# Side-chain swaps in a minibinder against the phage N15 head-tail joining protein

The site on the head-tail joining protein of Escherichia phage N15 posed a mixed chemical problem. Its helices and strands presented a broad nonpolar surface interspersed with aspartates, so a binder had to cover hydrophobic side chains while accommodating nearby charges. Variants of a 78-residue minibinder were ranked against this site. Every structure and binding outcome described here was computed, and none came from measurement.

Target sequence: MADFDNLFDEAMSRADGAIRGVMGTEAKVMSGTLSGATLVGVFDDPENIGYAGAGIRVEGTSPTLFVKTSTVSQLQRMDTLTINGRQFWVDRVGPDDCGSCHIWLGNGTPPASSRRR

Starting binder: QEAARVRRRLRAALGDPAAHAGRPPARFEHVAPDGSRYTAVLSVRQLSDDRYEVRVTVTAPGQRVTLIFVPPRRRRPQ

Co-folded model of the target and the binder:
């Protein structure tokens, strides 16, 4: 007994898989529980941010990786990744949506834990 | 960005395909970290009075994947 929600979720999940299969790249986990693992995800690297008004610049967003949620269940904030030879760190693992999620990344090395004051 | 845009448009088309049928296909481009360009094309075609085909084609150099969905009819009270 299928309903609209089941068919919708399946369609989104299959489309996400096709998107990752064609557009995805490998991200290597360099720290934490998943160290040594390879994730597959669509990597969006911010480019120039749009121009809003006369001379005002609207800054962009963090780099993101669009992944299958099940592959990142043990990924934690501050873990490091290498994508296409560049280092990133996990700022936030976004919520699951039909089996996929976005990971928000920071560039370079994670913040030092000693910044406590 | 680009994956979120494709997903958002696909979600809209699956939820209300009548609003999208007959419009020009939506096109999205994505540039991978290695510089490769990918495209995704989403289109909606009417099959009958209340049936629609939602098609997503994702294209890369040397590869093309097409998915076709036919959402079930949904009726609202008159």
């Amino acid at each position: 007994m299928a309903d609209f929600d089941n068919l919708f979720d399946e369609a989104m999940s299959r489309a996400d898989g096709a998107i990752r299969g064609v557009m995805g790249t490998e991200a290597k986990v360099m720290s934490g529980t998943l160290s040594g693992a390879t994730l597959v995800g669509v990597f969006d690297d911010p480019e120039n941010i749009g121009y809003a008004g006369a001379g005002i610049r609207v800054e962009g967003t963090s780099p993101t990786l669009f992944v299958k949620t099940s592959t990142v269940s043990q990924l934690q904030r501050m873990d490091t990744l290498t994508i296409n030879g560049r280092q990133f760190w996990v700022d936030r693992v976004g919520p699951d949506d039909c089996g996929s999620c976005h990971i928000w990344l920071g560039n370079g090395t994670p913040p030092a834990s000693s910044r406590r004051r | 960005q680009e994956a979120a845009r494709v997903r958002r448009r696909l979600r809209a088309a699956l939820g209300d395909p009548a609003a999208h049928a007959g419009r020009p296909p939506a096109r999205f481009e994505h540039v991978a970290p290695d510089g490769s360009r990918y495209t995704a094309v989403l289109s909606v075609r009417q099959l009958s009075d209340d049936r629609y085909e939602v098609r997503v084609t994702v294209t890369a150099p040397g590869q093309r994947v097409t998915l076709i969905f036919v959402p079930p009819r949904r009726r609202r009270p008159q």

Each design was made from, and compared with, the best binder up to that point, called the reference. Residues belong to the binder unless marked as the target's.

## 1. Gln1→Ser and Arg11→Glu

Gln1→Ser with Arg11→Glu was disfavored by the calculation. Gln1 had made a backbone hydrogen bond to target Asp44, while Arg11, in the helix, had lain against target Phe8 and Met12 and formed a salt bridge with target Asp97. The variant could not be placed reliably. Charge repulsion was a plausible cause, although neither swap was tested alone.

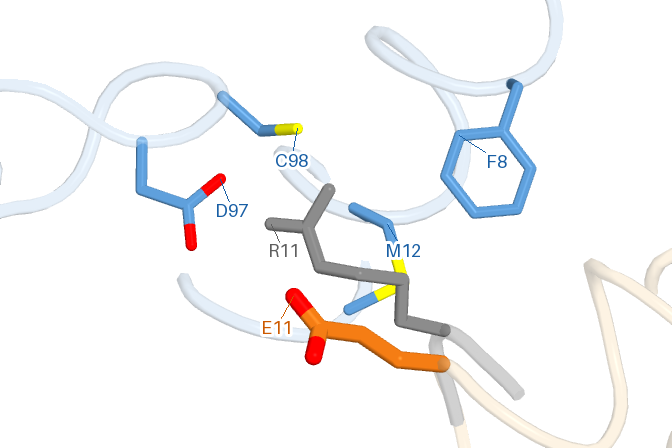
Arg11→Glu near target Phe8, Met12 and Asp97, with the old side chain in gray, the new one in orange and target residues in blue. Here and below, any dashes link polar atoms that lie close in one sampled model; the text counts only contacts that most of the models share.

## 2. Arg73→Ile

Arg73→Ile left predicted binding about the same and was not kept. The loop arginine had no consistent partner, and isoleucine only grazed target Phe4, suggesting a peripheral position.

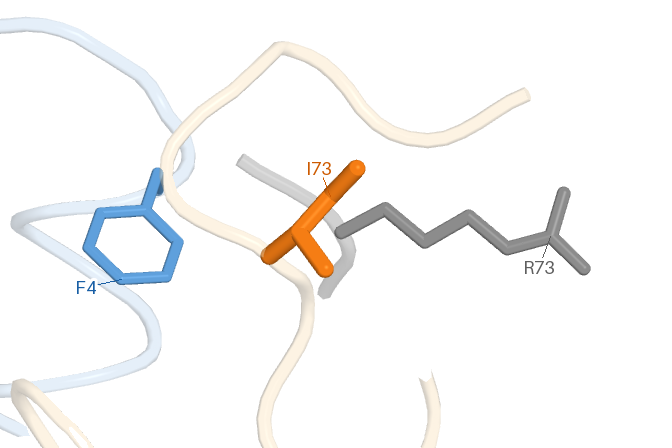
Arg73→Ile beside target Phe4.

## 3. His30→Phe

His30→Phe gave a poorer predicted binder. Histidine, on the first strand, had rested on target Met23, whereas the variant had no dependable binding geometry. The smaller, polar ring may have suited this spot better than a purely hydrophobic one.

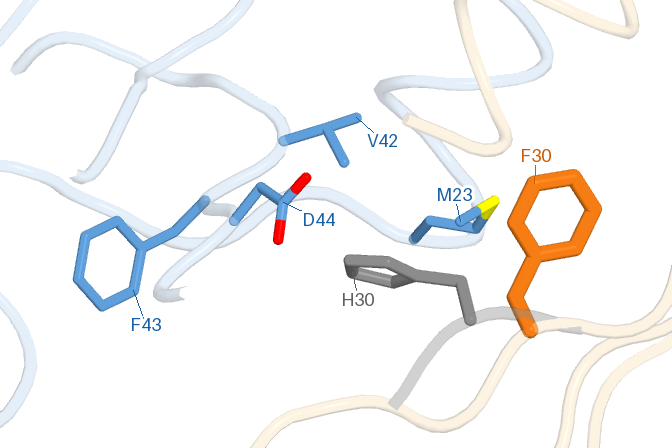
His30→Phe with target Met23, Val42, Phe43 and Asp44.

## 4. Leu67→Ile

Leu67→Ile was computed to be unfavorable. Leucine, on the fourth strand, had covered target Arg14, Ala15 and Ala18, and the complex became uncertain without it. Because the two residues are isomers, shape probably mattered more here than hydrophobicity alone.

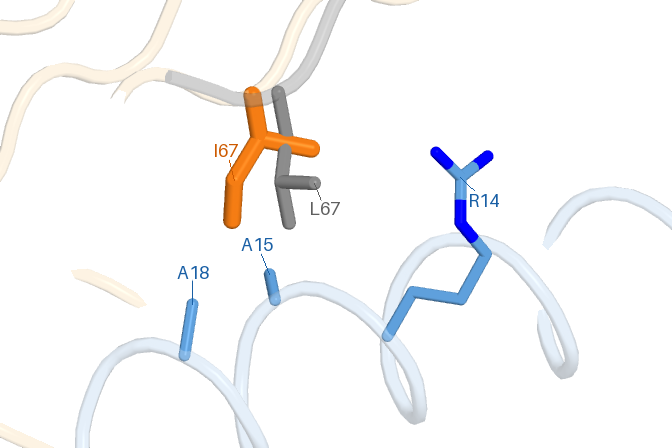
Leu67→Ile facing target Arg14, Ala15 and Ala18.

## 5. Tyr38→Leu and Leu67→Tyr

Combining Tyr38→Leu with Leu67→Tyr brought a predicted loss, so the starting binder remained the reference. Tyr38, on the second strand, had contacted target Val22 and Met23. No trustworthy arrangement emerged for the variant. Tyrosine may have fitted poorly where Leu67 had met the target helix, but either swap could have been responsible.

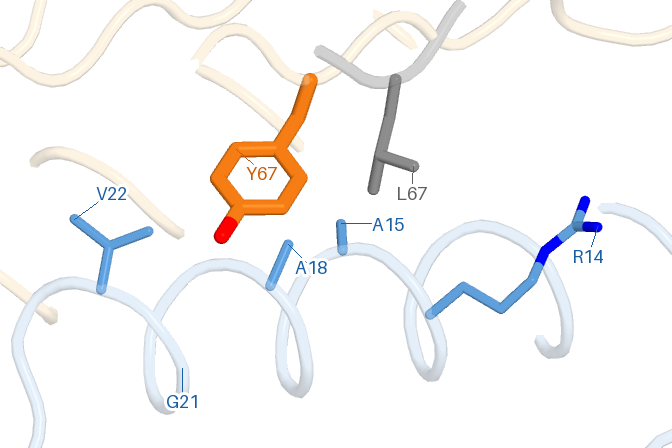
Leu67→Tyr with target Arg14, Ala15, Ala18, Gly21 and Val22.

## 6. Val6→Ile and Tyr38→Arg

Val6→Ile with Tyr38→Arg produced a large predicted gain and became the reference. In the helix, Ile6 kept valine's contact with target Ile19 and also reached target Met23. Arg38 stayed against that methionine and replaced tyrosine's packing on target Val22 with a hydrogen bond to its backbone. His30 also gained a hydrogen bond to the backbone of target Phe43. Fuller packing and polar anchoring may both have contributed.

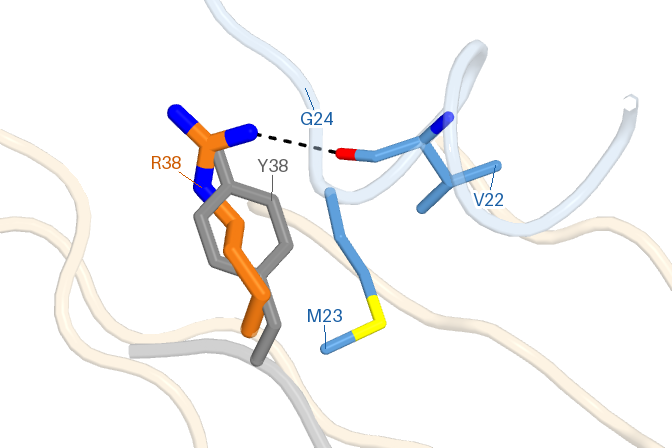
Tyr38→Arg beside target Val22, Met23 and Gly24.

## 7. Leu10→Ser and Val58→Phe

Together, Leu10→Ser and Val58→Phe were expected to reduce affinity and were dropped. Serine retained little of leucine's contact with target Met12. On the third strand, Phe58 met target Ala18, Ile19 and Val22, where valine had met Val22 and Met23, and His30 lost its hydrogen bond. Either reduced nonpolar cover at position 10 or extra bulk at 58 could have explained the result.

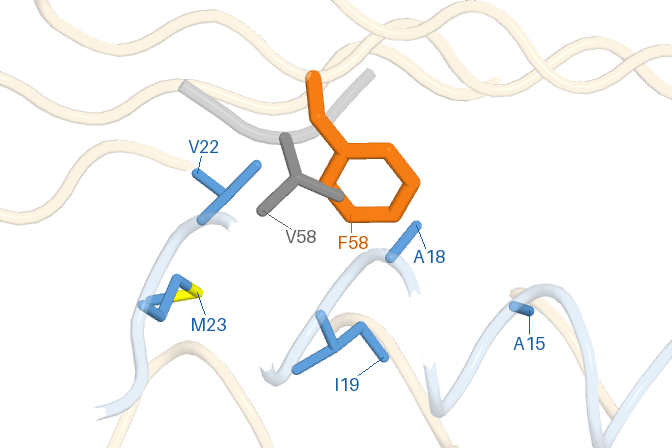
Val58→Phe among target Ala15, Ala18, Ile19, Val22 and Met23.

## 8. Gln1→Ser and Val58→Leu

The design carrying Gln1→Ser and Val58→Leu was a better predicted binder, and both swaps were carried forward. Ser1 exchanged the backbone hydrogen bond to target Asp44 for packing on that residue and a hydrogen bond to target His102. Leu58 gave up target Met23 and touched target Ala18, Ile19 and Val22, while Pro33 picked up target Ile83. Phenylalanine had reached the same partners as Leu58, so leucine may have fitted them more easily, though the accompanying swaps confounded that comparison.

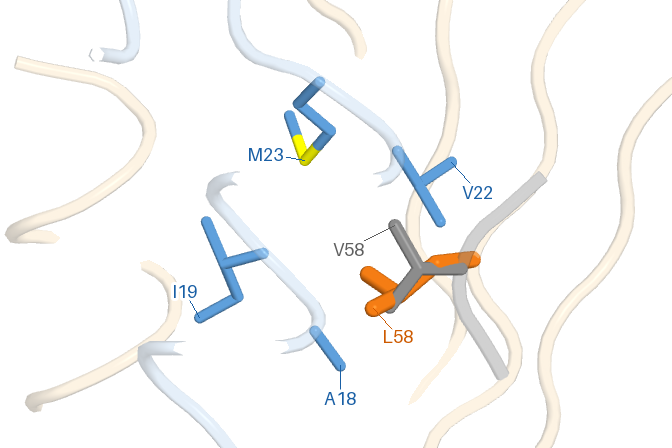
Val58→Leu with target Ala18, Ile19, Val22 and Met23.

## 9. Gly15→Asp

Gly15→Asp was essentially neutral in the calculation, and the reference stood. Glycine had only brushed target Phe8 and aspartate found no lasting partner, consistent with a position at the interface's edge.

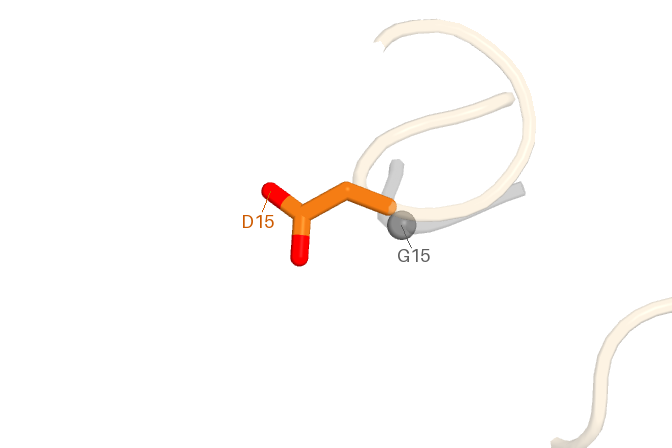
Gly15→Asp, with no target residue close enough to be drawn.

## 10. Leu14→Met and Gln63→Phe

The calculation disfavored Leu14→Met with Gln63→Phe, and neither was retained. Position 14 still contacted target Phe8, and position 63 still contacted target Val22. Elsewhere, Arg11 lost target Phe8 and Pro33 lost target Ile83, but the contacts of the swapped residues offered no explanation.

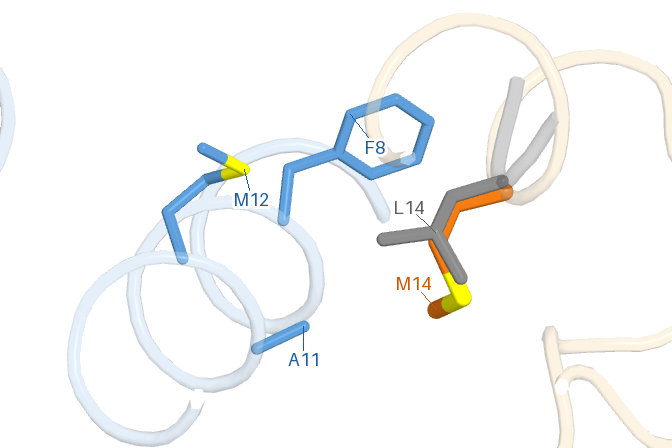
Leu14→Met near target Phe8, Ala11 and Met12.

## 11. Ala3→Asp and Asp34→Tyr

Ala3→Asp with Asp34→Tyr caused a large predicted loss and was discarded. Like alanine, Asp3 sat against target Val42 and Phe66, and it gained a hydrogen bond to target His102 as Ser1 lost its own. In a loop, Tyr34 packed against target Asn84 and bonded to its backbone, where aspartate had made only glancing contact. Burying a charge at position 3 may have outweighed the new bonds, although that swap was not isolated.

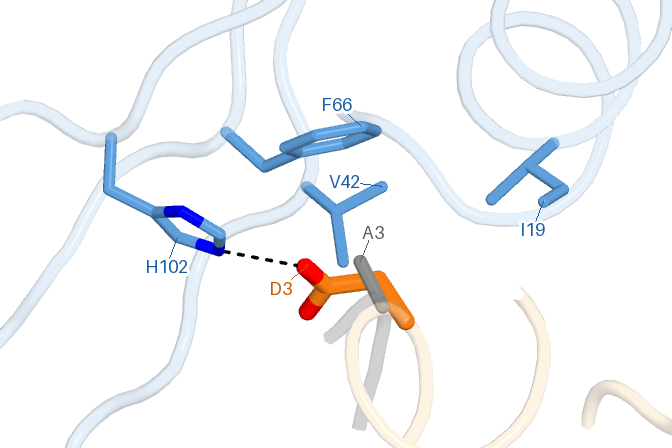
Ala3→Asp among target Ile19, Val42, Phe66 and His102.

## 12. Ser1→Asn and Leu58→Ile

Ser1→Asn and Leu58→Ile yielded a poorer predicted binder, leaving the reference unchanged. Asn1 kept a hydrogen bond to target His102 and added one to target Thr64, but left target Asp44. Ile58 added target Met23 to leucine's partners, while Pro33 lost target Ile83. These mixed changes did not clearly account for the outcome.

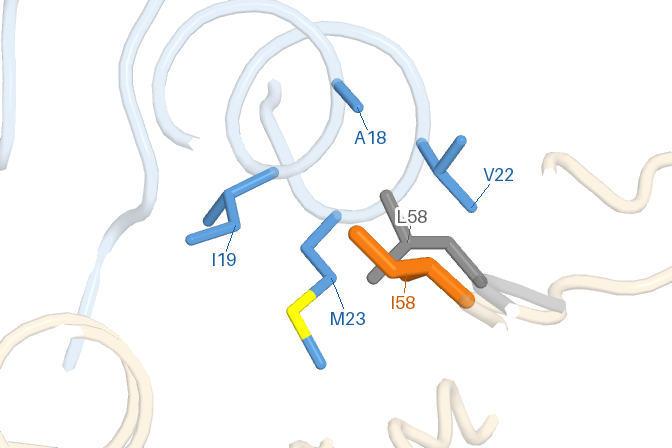
Leu58→Ile with target Ala18, Ile19, Val22 and Met23.

## 13. Ala4→Leu and Asp34→His

The pairing of Ala4→Leu and Asp34→His was computed to be unfavorable and was set aside. Ala4 had scarcely reached target His102, whereas leucine lay against target Val42, Phe66 and His102. Ala3 lost the first two of these and Ser1 lost its bond to the third, suggesting that leucine displaced its neighbors. His34 made no stable contact.

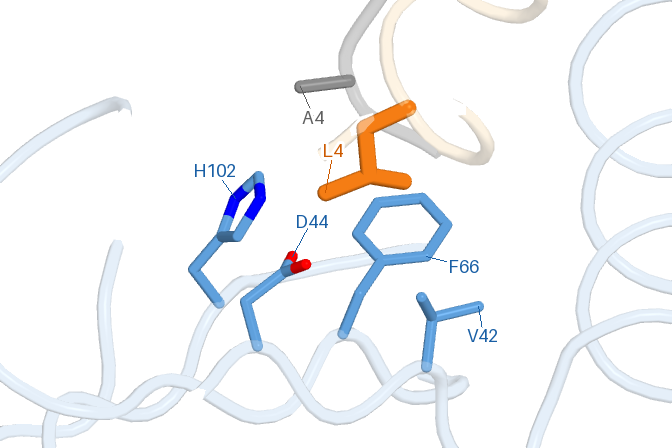
Ala4→Leu near target Val42, Asp44, Phe66 and His102, with the old binder laid onto the new pose.

## 14. Gly15→Asn and Gln63→Leu

Gly15→Asn with Gln63→Leu made no appreciable difference to predicted affinity and was not adopted. Asn15 contacted target Phe8 more fully than glycine had, Leu63 kept glutamine's contact with target Val22, and Arg74 gained a salt bridge to target Asp5. The added contacts apparently brought little net benefit.

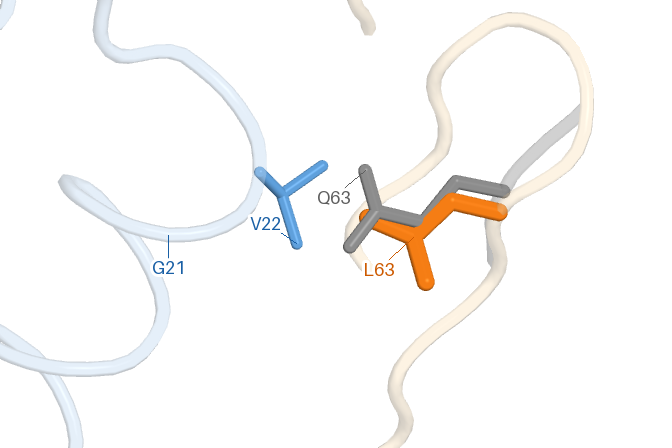
Gln63→Leu beside target Gly21 and Val22.

## 15. Glu2→Val

Glu2→Val was favored by the calculation and was kept. Glutamate, at the start of the helix, had only skimmed target Asp44. Valine made a backbone hydrogen bond to that residue and packed against target Met23, although Ala3 lost target Val42. Removing a negative charge near an aspartate while adding nonpolar cover probably helped.

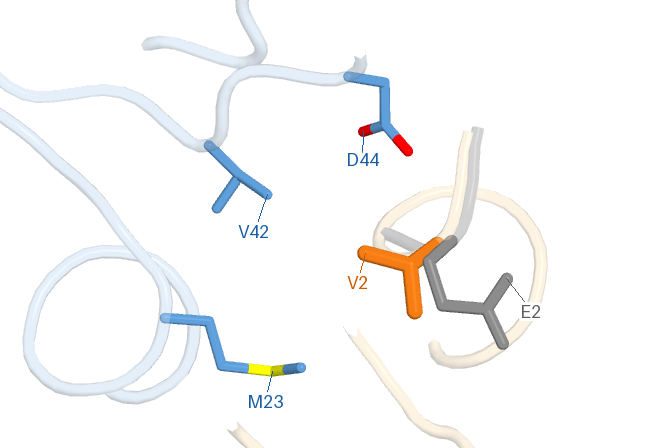
Glu2→Val with target Met23, Val42 and Asp44.

## The final design and what the predictions favored

Design 15 was the best overall and a far better predicted binder than the start. It carried Gln1→Ser, Glu2→Val, Val6→Ile, Tyr38→Arg and Val58→Leu.

Final binder: SVAARIRRRLRAALGDPAAHAGRPPARFEHVAPDGSRRTAVLSVRQLSDDRYEVRVTLTAPGQRVTLIFVPPRRRRPQ

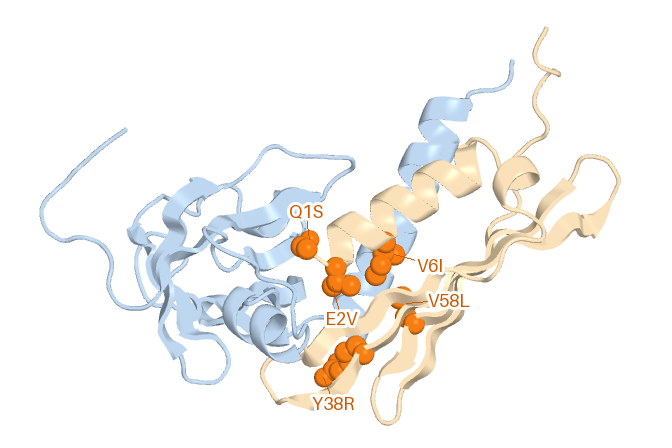
The final complex, with the target in pale blue, the binder in pale orange and side chains that differ from the start as orange spheres.

The predictions favored aliphatic cover over target Ala18, Ile19, Val22 and Met23, supplied by Val2, Ile6 and Leu58. Leu10, Leu14 and Leu67 extended it across target Phe8, Met12 and Ala15, and the small Ala3 rested on target Phe66. Polar groups bordered this surface: Arg7 paired with target Asp16 and Asp97, Arg11 with target Asp97, and Ser1 with target His102, while His30 and Arg38 bonded to the target backbone.

Single swaps argued for valine over glutamate at position 2, and against phenylalanine at 30 or isoleucine at 67. Paired swaps suggested, less firmly, avoiding acidic residues at 3 and 11, added bulk at 4, a small polar residue at 10, and phenylalanine or isoleucine at 58.